# Editing a nanobody against an AP complex subunit domain

The target is a eukaryotic AP complex mu/sigma subunit domain-containing protein.

Target sequence: MSASAVFILDLKGKLLICRNYKGDVDMSEIEHFIPMLTQKEDEGVVSPLLTRGKVHFLWIKHSNLYLVATTTRNANASLVYAFLYKVVQVFTEYFKELEEESIRDNFVIIYELLDEVMDFGFPQTTDSKILQE

Starting nanobody, numbered sequentially rather than by an antibody scheme: DVQLQASGGGSVQAGGSLRLSCVASQNISRFFSMGWYRQVPGSQRERVALILSWGTKYAGSVEGRFTISRDNAKNSIYLQMNNLKPEDSAVYYCRALGKKKYWGQGTQVTVSS

Backbone model:
């Protein structure tokens, strides 16, 4: 498992979904995401990776959502981004549109859907596959 | 409401094969995923196989021996179980994930040594 935790936020940073996979990064770290992103945007330097101490924030923007993964420096960034884009692809195909309303309308099962994408995207991990990235 | 009817269980000797079937009362292409789970008395239900529109996944203990498949025209999924072992004995359940989780009735599989 490359991601420590995964979050879906609205554009103001309100938490819509969160899942803690490894327990090695404090879930409260997500509170720093929007302030850091805003600062980088004000500086004219926007990166798909933000870093605070030992915590990395790998993120994408889709519609009116941010999808964010927290990691440590040992994580495979390519696998994390592949997972985030797979979530967007699969949820868009299933819901027709992936936006904040889609999440609210499907709140009952959204965590089950996310967990199945995670389980499929990260088969029984072999350290050699993760290290090759 | 969605109904799932599992069938195909039975008794076989070790090394034998069985094919489980699960028929849904509605179009299975509308589900996010479907799968097979099993439960031995006193244990939690465990996922055996999962099928989604983009692939399949198996528990490590059954990989290479079990195959999940889907037939949208018959609203069915199947589990082909080959080279069965006594530890595969369990009640097998079909599950669909859509607007909510839907469970079928169990079908007993018993593998004798």

The structures and binding effects below are computed rather than measured, and they may be mistaken.

## The CDR loops against the target's helices

After F32I in CDR1 and L97I in CDR3, does the nanobody bind more or less avidly? Far less avidly, the prediction says. Binder F32 starts out against the target's V90, F91, Y94, L113 and V117, a hydrophobic patch, while L97 rests on target E112, L113 and E116. The mutant cannot be placed with confidence. Isoleucine branches close to the backbone and may fit either site poorly.

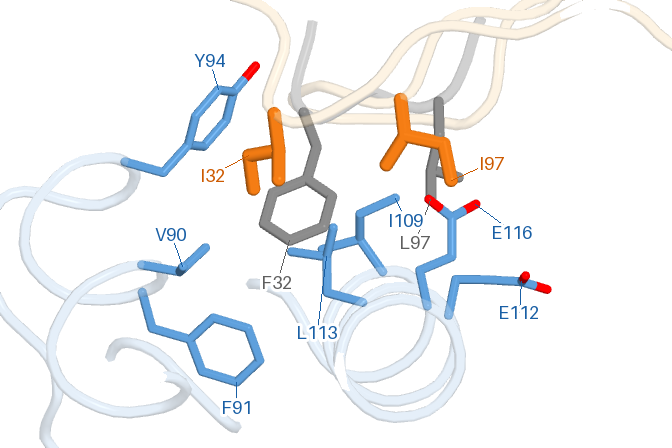
F32I and L97I, with old side chains gray, new ones orange, and target residues including F91, Y94 and L113 blue. The close-ups each come from a single predicted structure, whose polar contacts are dashed; the text counts only contacts that most of the models share.

How does binding shift, if at all, with F32L and the CDR2 edit W54F? Predicted binding shifts sharply downward. Binder W54 lies on target V90, V117 and F120, beside the patch under F32. Both replacements are hydrophobic but smaller, and no reliable pose emerges, so greasiness alone seems insufficient.

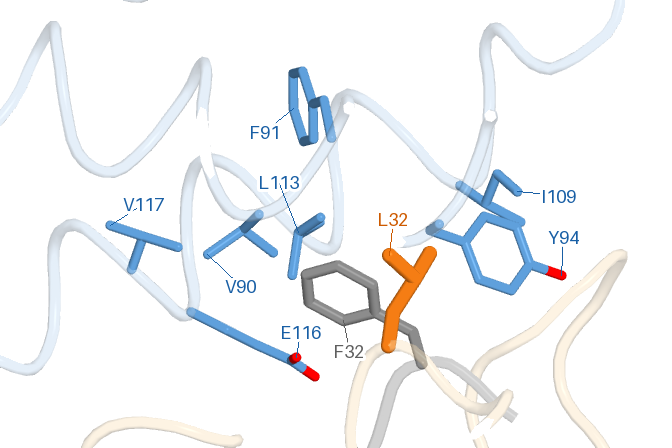
F32L beside target V90, F91, Y94, L113 and V117.

If we make L50M in CDR2 and R95G in CDR3, does binding suffer? Yes, it is predicted to suffer badly. Binder L50 only grazes target E116, whereas R95 forms a salt bridge with it. Glycine removes that charge and loosens the backbone, which could explain why this mutant has no dependable pose, though methionine may contribute.

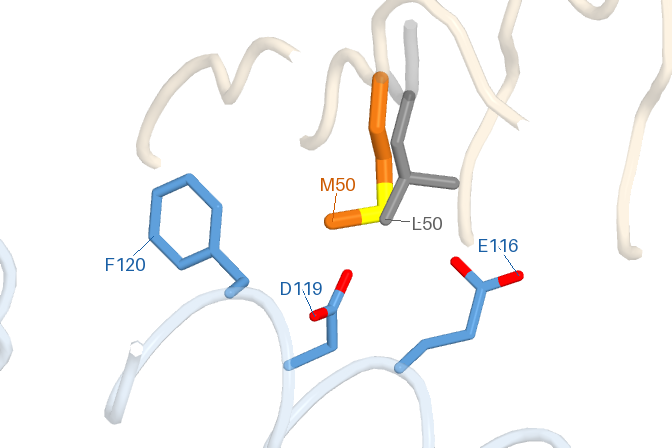
L50M near target E116, D119 and F120.

Does F32R with the CDR3 edit G98N help, hurt or do nothing? It hurts greatly in the model, leaving the binding geometry uncertain. Arginine brings a charge to the hydrophobic patch, where burying it is probably costly. Binder G98 only skims target Y94 and I109, so asparagine's share is hard to judge.

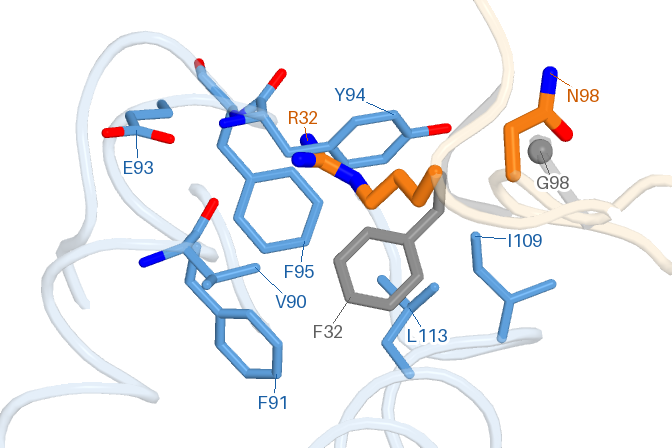
F32R and G98N laid onto the earlier design's pose, near target F91, Y94 and I109.

With L52V in CDR2 and L97H, is the hold tighter or looser? It is computed to be much looser, with no convincing pose. Binder L52 leans on target F120, which the shorter valine may struggle to reach. Histidine puts a polar ring where L97 meets target L113 and the flanking glutamates. Either edit could spoil the fit.

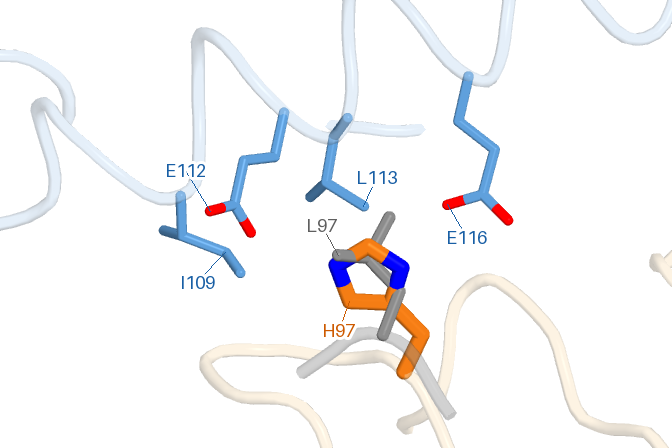
L97H beside target I109, E112, L113 and E116.

Which way does binding move with F32W and the CDR2 edit G55Y? The prediction moves steeply down, and the mutant finds no settled position. Tryptophan keeps binder position 32 aromatic but may be too large for the space by target F91 and Y94. Tyrosine also adds a ring where G55 hardly reaches target F120.

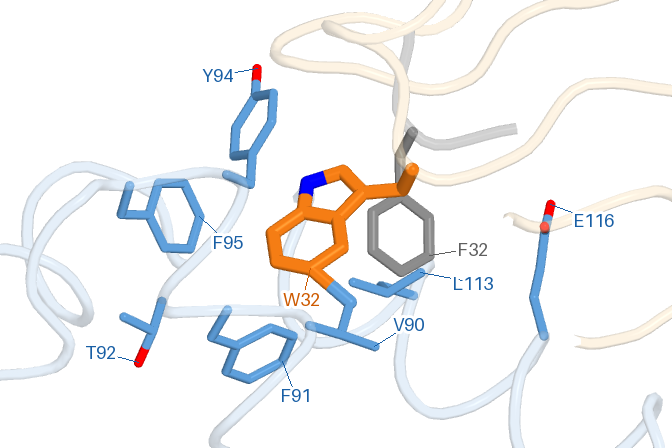
F32W among target V90, F91, Y94 and L113.

## CDR2 and the surface around target F120

Would L50F with W54M cost us binding? No, predicted binding improves. Where binder L50 only brushes target E116, F50 packs against E116, D119 and F120, plausibly filling spare room. M54 keeps target V90 and F120 while trading V117 for K86.

Elsewhere, binder F32 and S33 gain packing on target E116 and framework R47 gains a salt bridge to it, while binder K57 stops packing against target D119. Neither edit can take sole credit. Both carry forward in the best design so far.

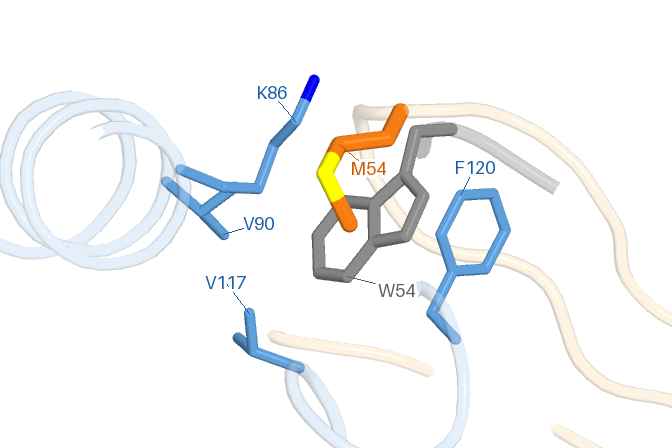
W54M beside target K86, V90, V117 and F120.

How would you rate adding G55W and the CDR3 edit K100V: helpful, harmful or neutral? Harmful, by prediction. Binder W55 reaches target K86, F120 and K129, while position 100 stays at the fringe of target I109. But the pose shifts: although binder L52 gains target V117, F50 loses D119 and M54 loses K86 and V90. The new packing seems to come at the expense of the old.

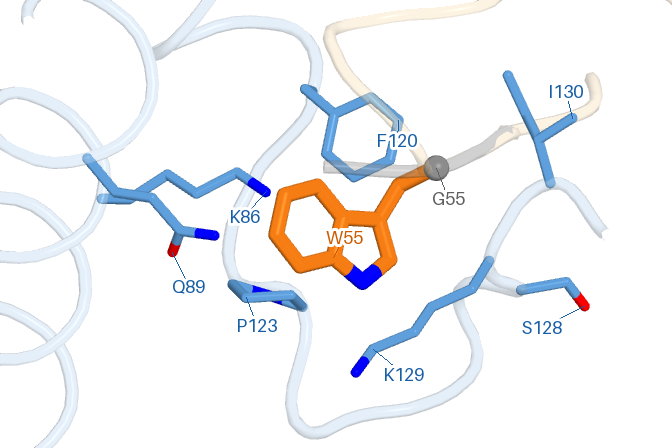
G55W near target K86, F120 and K129, with the old binder laid onto the new pose.

After L52E and G55A, does the nanobody bind more or less avidly? Much less avidly in the calculation, which yields no trustworthy pose. Glutamate replaces a hydrophobic partner of target F120 with a negative charge, facing a surface that already carries E116 and D119. That looks unfavorable, although losing the flexibility of binder G55 may also matter.

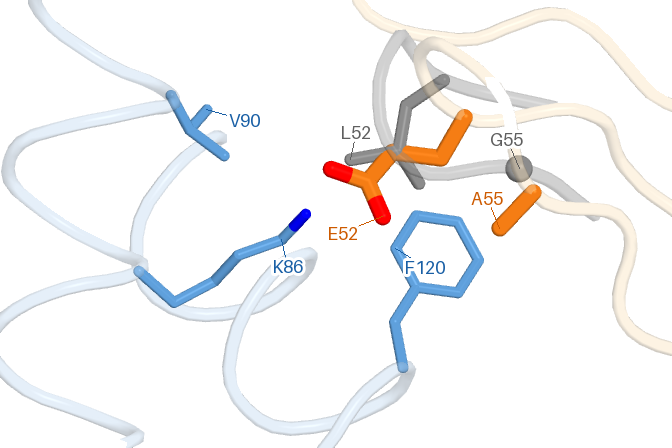
L52E and G55A near target K86, V90 and F120.

Can you tell how binding shifts with F31I in CDR1 and G55I? It is predicted to fall a long way, and the mutant's placement is unresolved. Binder F31 scarcely meets target Y94, and G55 scarcely meets target F120, so the contacts do not explain this result.

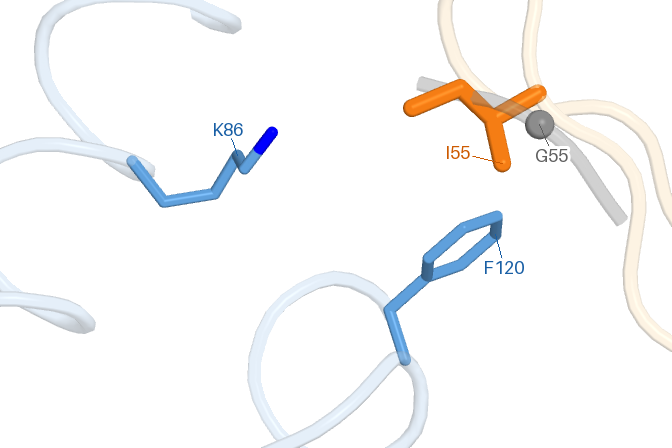
G55I beside target K86 and F120.

## The hydrophobic patch and its acidic rim

If we reverse an earlier edit with F50L and add L97I, does binding suffer? Yes, severely, according to the model. Binder L50 keeps target E116 but gives up D119 and F120. In the best design so far, L97 covers target I109, E112, L113 and E116, whereas I97 retains only I109. The salt bridge from binder R47 to E116 goes too. Thinner packing at both sites probably contributes.

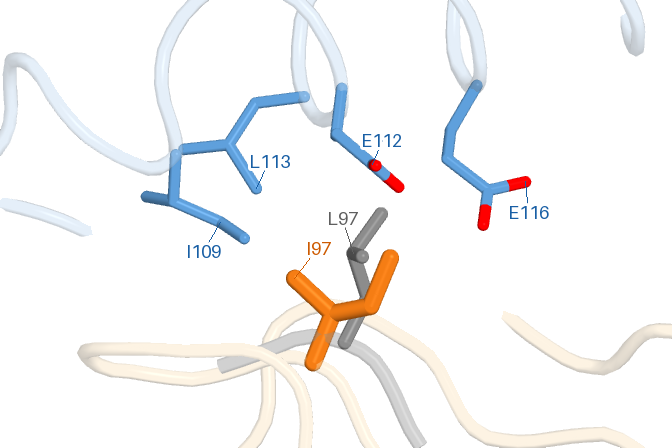
L97I beside target I109, E112, L113 and E116.

Is F32L with the CDR3 edit K101W a help, a hindrance or neither? It is a large predicted hindrance, with no clear docking arrangement. Leucine again takes the binder's aromatic ring off the hydrophobic patch, and tryptophan cannot replace the salt bridge between binder K101 and target E112.

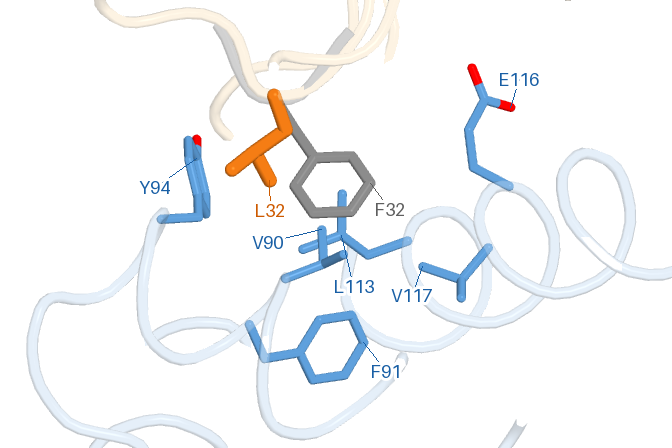
F32L laid onto the earlier design's pose, near target F91, Y94, L113 and V117.

Do S53D in CDR2 and K100R make binding stronger or weaker? Far weaker, as modelled. In the best design so far, binder S53 hydrogen-bonds to target E93. D53 makes no lasting contact, plausibly because the acids repel, and binder M54 also loses target K86. R100, like the lysine before it, only grazes target I109, so the contacts point toward S53D without isolating it.

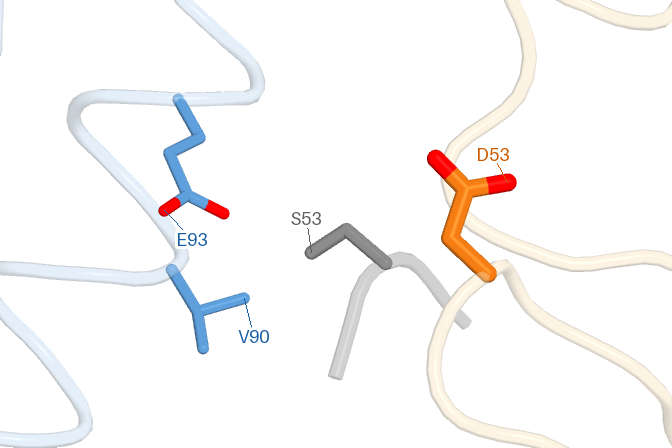
S53D near target V90 and E93.

Where does binding go with F32Y and the CDR2 edit T56W? It drops steeply in the prediction, and no pose is convincing. Tyrosine adds just a hydroxyl, but the hydrophobic patch may offer it neither room nor a partner. Binder T56 has only a glancing contact with target F120, and a bulky tryptophan there could cause trouble of its own.

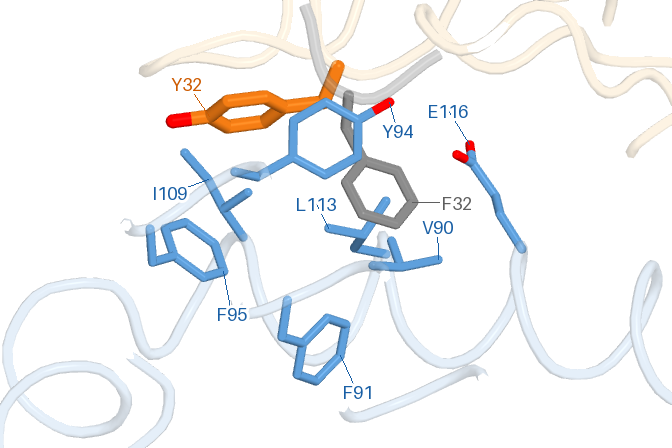
F32Y among target V90, F91, Y94 and L113.

## Around target E112, E116 and D119

Would binding suffer with F50R and K57V, both in CDR2? Yes, it is expected to weaken. Binder R50 forms salt bridges with target E116 and D119 but loses the ring's packing on E116 and F120. V57 still touches target F120, yet lacks K57's hydrogen bond to that backbone and its contact with target P123.

The pose shifts, with binder M54 gaining target V117 and R47 losing its bridge to E116. New charge pairs apparently need not repay what they displace.

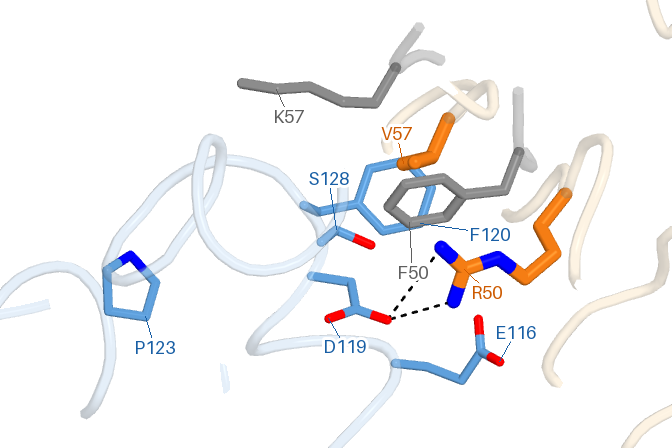
F50R and K57V near target E116, D119, F120 and P123.

What about R30S in CDR1 with K101R: does the pair help, hurt or change nothing? It helps predicted binding. Binder position 30 barely reaches target Y94 either way, and R101 keeps lysine's packing and salt bridge with target E112. Binder R47 gains packing on target D119, while L97 loses target I109. These modest differences do not clearly explain the gain. Both edits carry forward, and this mutant becomes the best design so far.

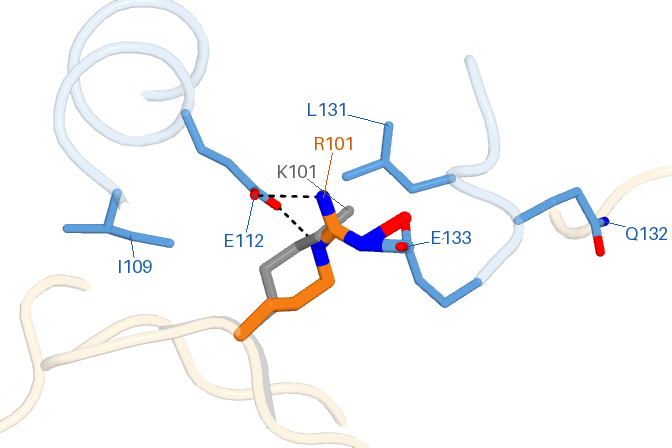
K101R near target I109, E112 and E133.

After R95K and G98Q, is binding more or less avid? It is computed to be far less avid. Binder K95 bridges to target E112 as well as E116, and Q98 makes a backbone hydrogen bond to target Y94. However, the pose moves, and binder F32 and S33 lose their packing on E116. The added polar contacts may come with a poorer seat for CDR1.

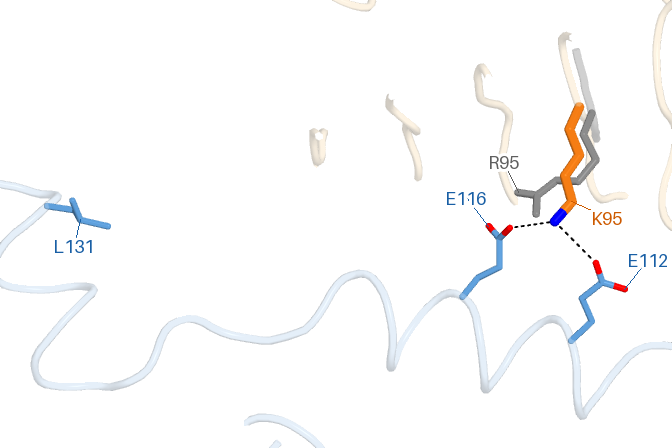
R95K beside target E112, E116 and L131.

How does binding respond, if at all, to K57F and L97Y? Predicted binding falls sharply, and the mutant has no well-defined pose. Binder K57 rests on target F120, and phenylalanine removes a positive charge near an acidic surface. Tyrosine may be too bulky for L97's place against target E112, L113 and E116.

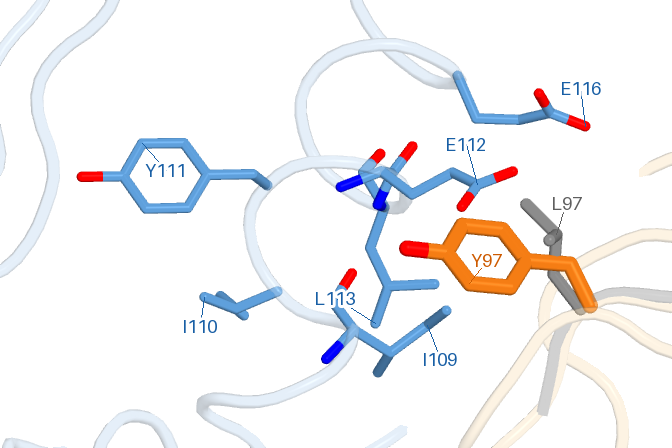
L97Y laid onto the earlier design's pose, near target E112, L113 and E116.

## The whole interface

The best design overall carries R30S, L50F, W54M and K101R. It is predicted to bind far better than the starting nanobody, with moderate confidence in the modelled interface.

Its sequence: DVQLQASGGGSVQAGGSLRLSCVASQNISSFFSMGWYRQVPGSQRERVAFILSMGTKYAGSVEGRFTISRDNAKNSIYLQMNNLKPEDSAVYYCRALGKKRYWGQGTQVTVSS

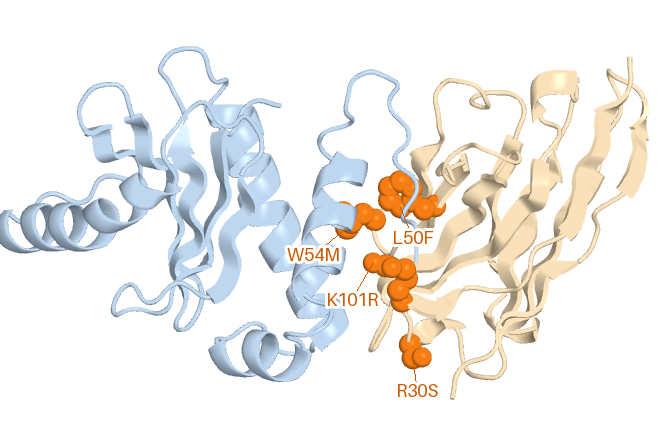
The final complex, with the target pale blue, the binder pale orange, and side chains that differ from the start as orange spheres.

So what does this target want from a binder? Every mutant pairs its edits, so preferences at single positions remain inferences. The predictions favor phenylalanine at binder position 32, on the target's V90, F91, Y94, L113 and V117, and leucine at 97, against target L113. Around target F120 they favor hydrophobic side chains: an aromatic F50, L52 and a flexible M54.

Along the acidic rim, they favor positive charges and hydrogen-bond donors. Binder R47 pairs with target E116 and D119, R95 with E116, and R101 with E112, while binder S33 and S53 hydrogen-bond to target E116 and E93, respectively.

The predictions argue against replacing binder F32, R95 or L97, even with close relatives, against acids at 52 or 53, and against giving up G55 or K57. They also disfavor extra bulk or salt bridges that come at the cost of existing packing.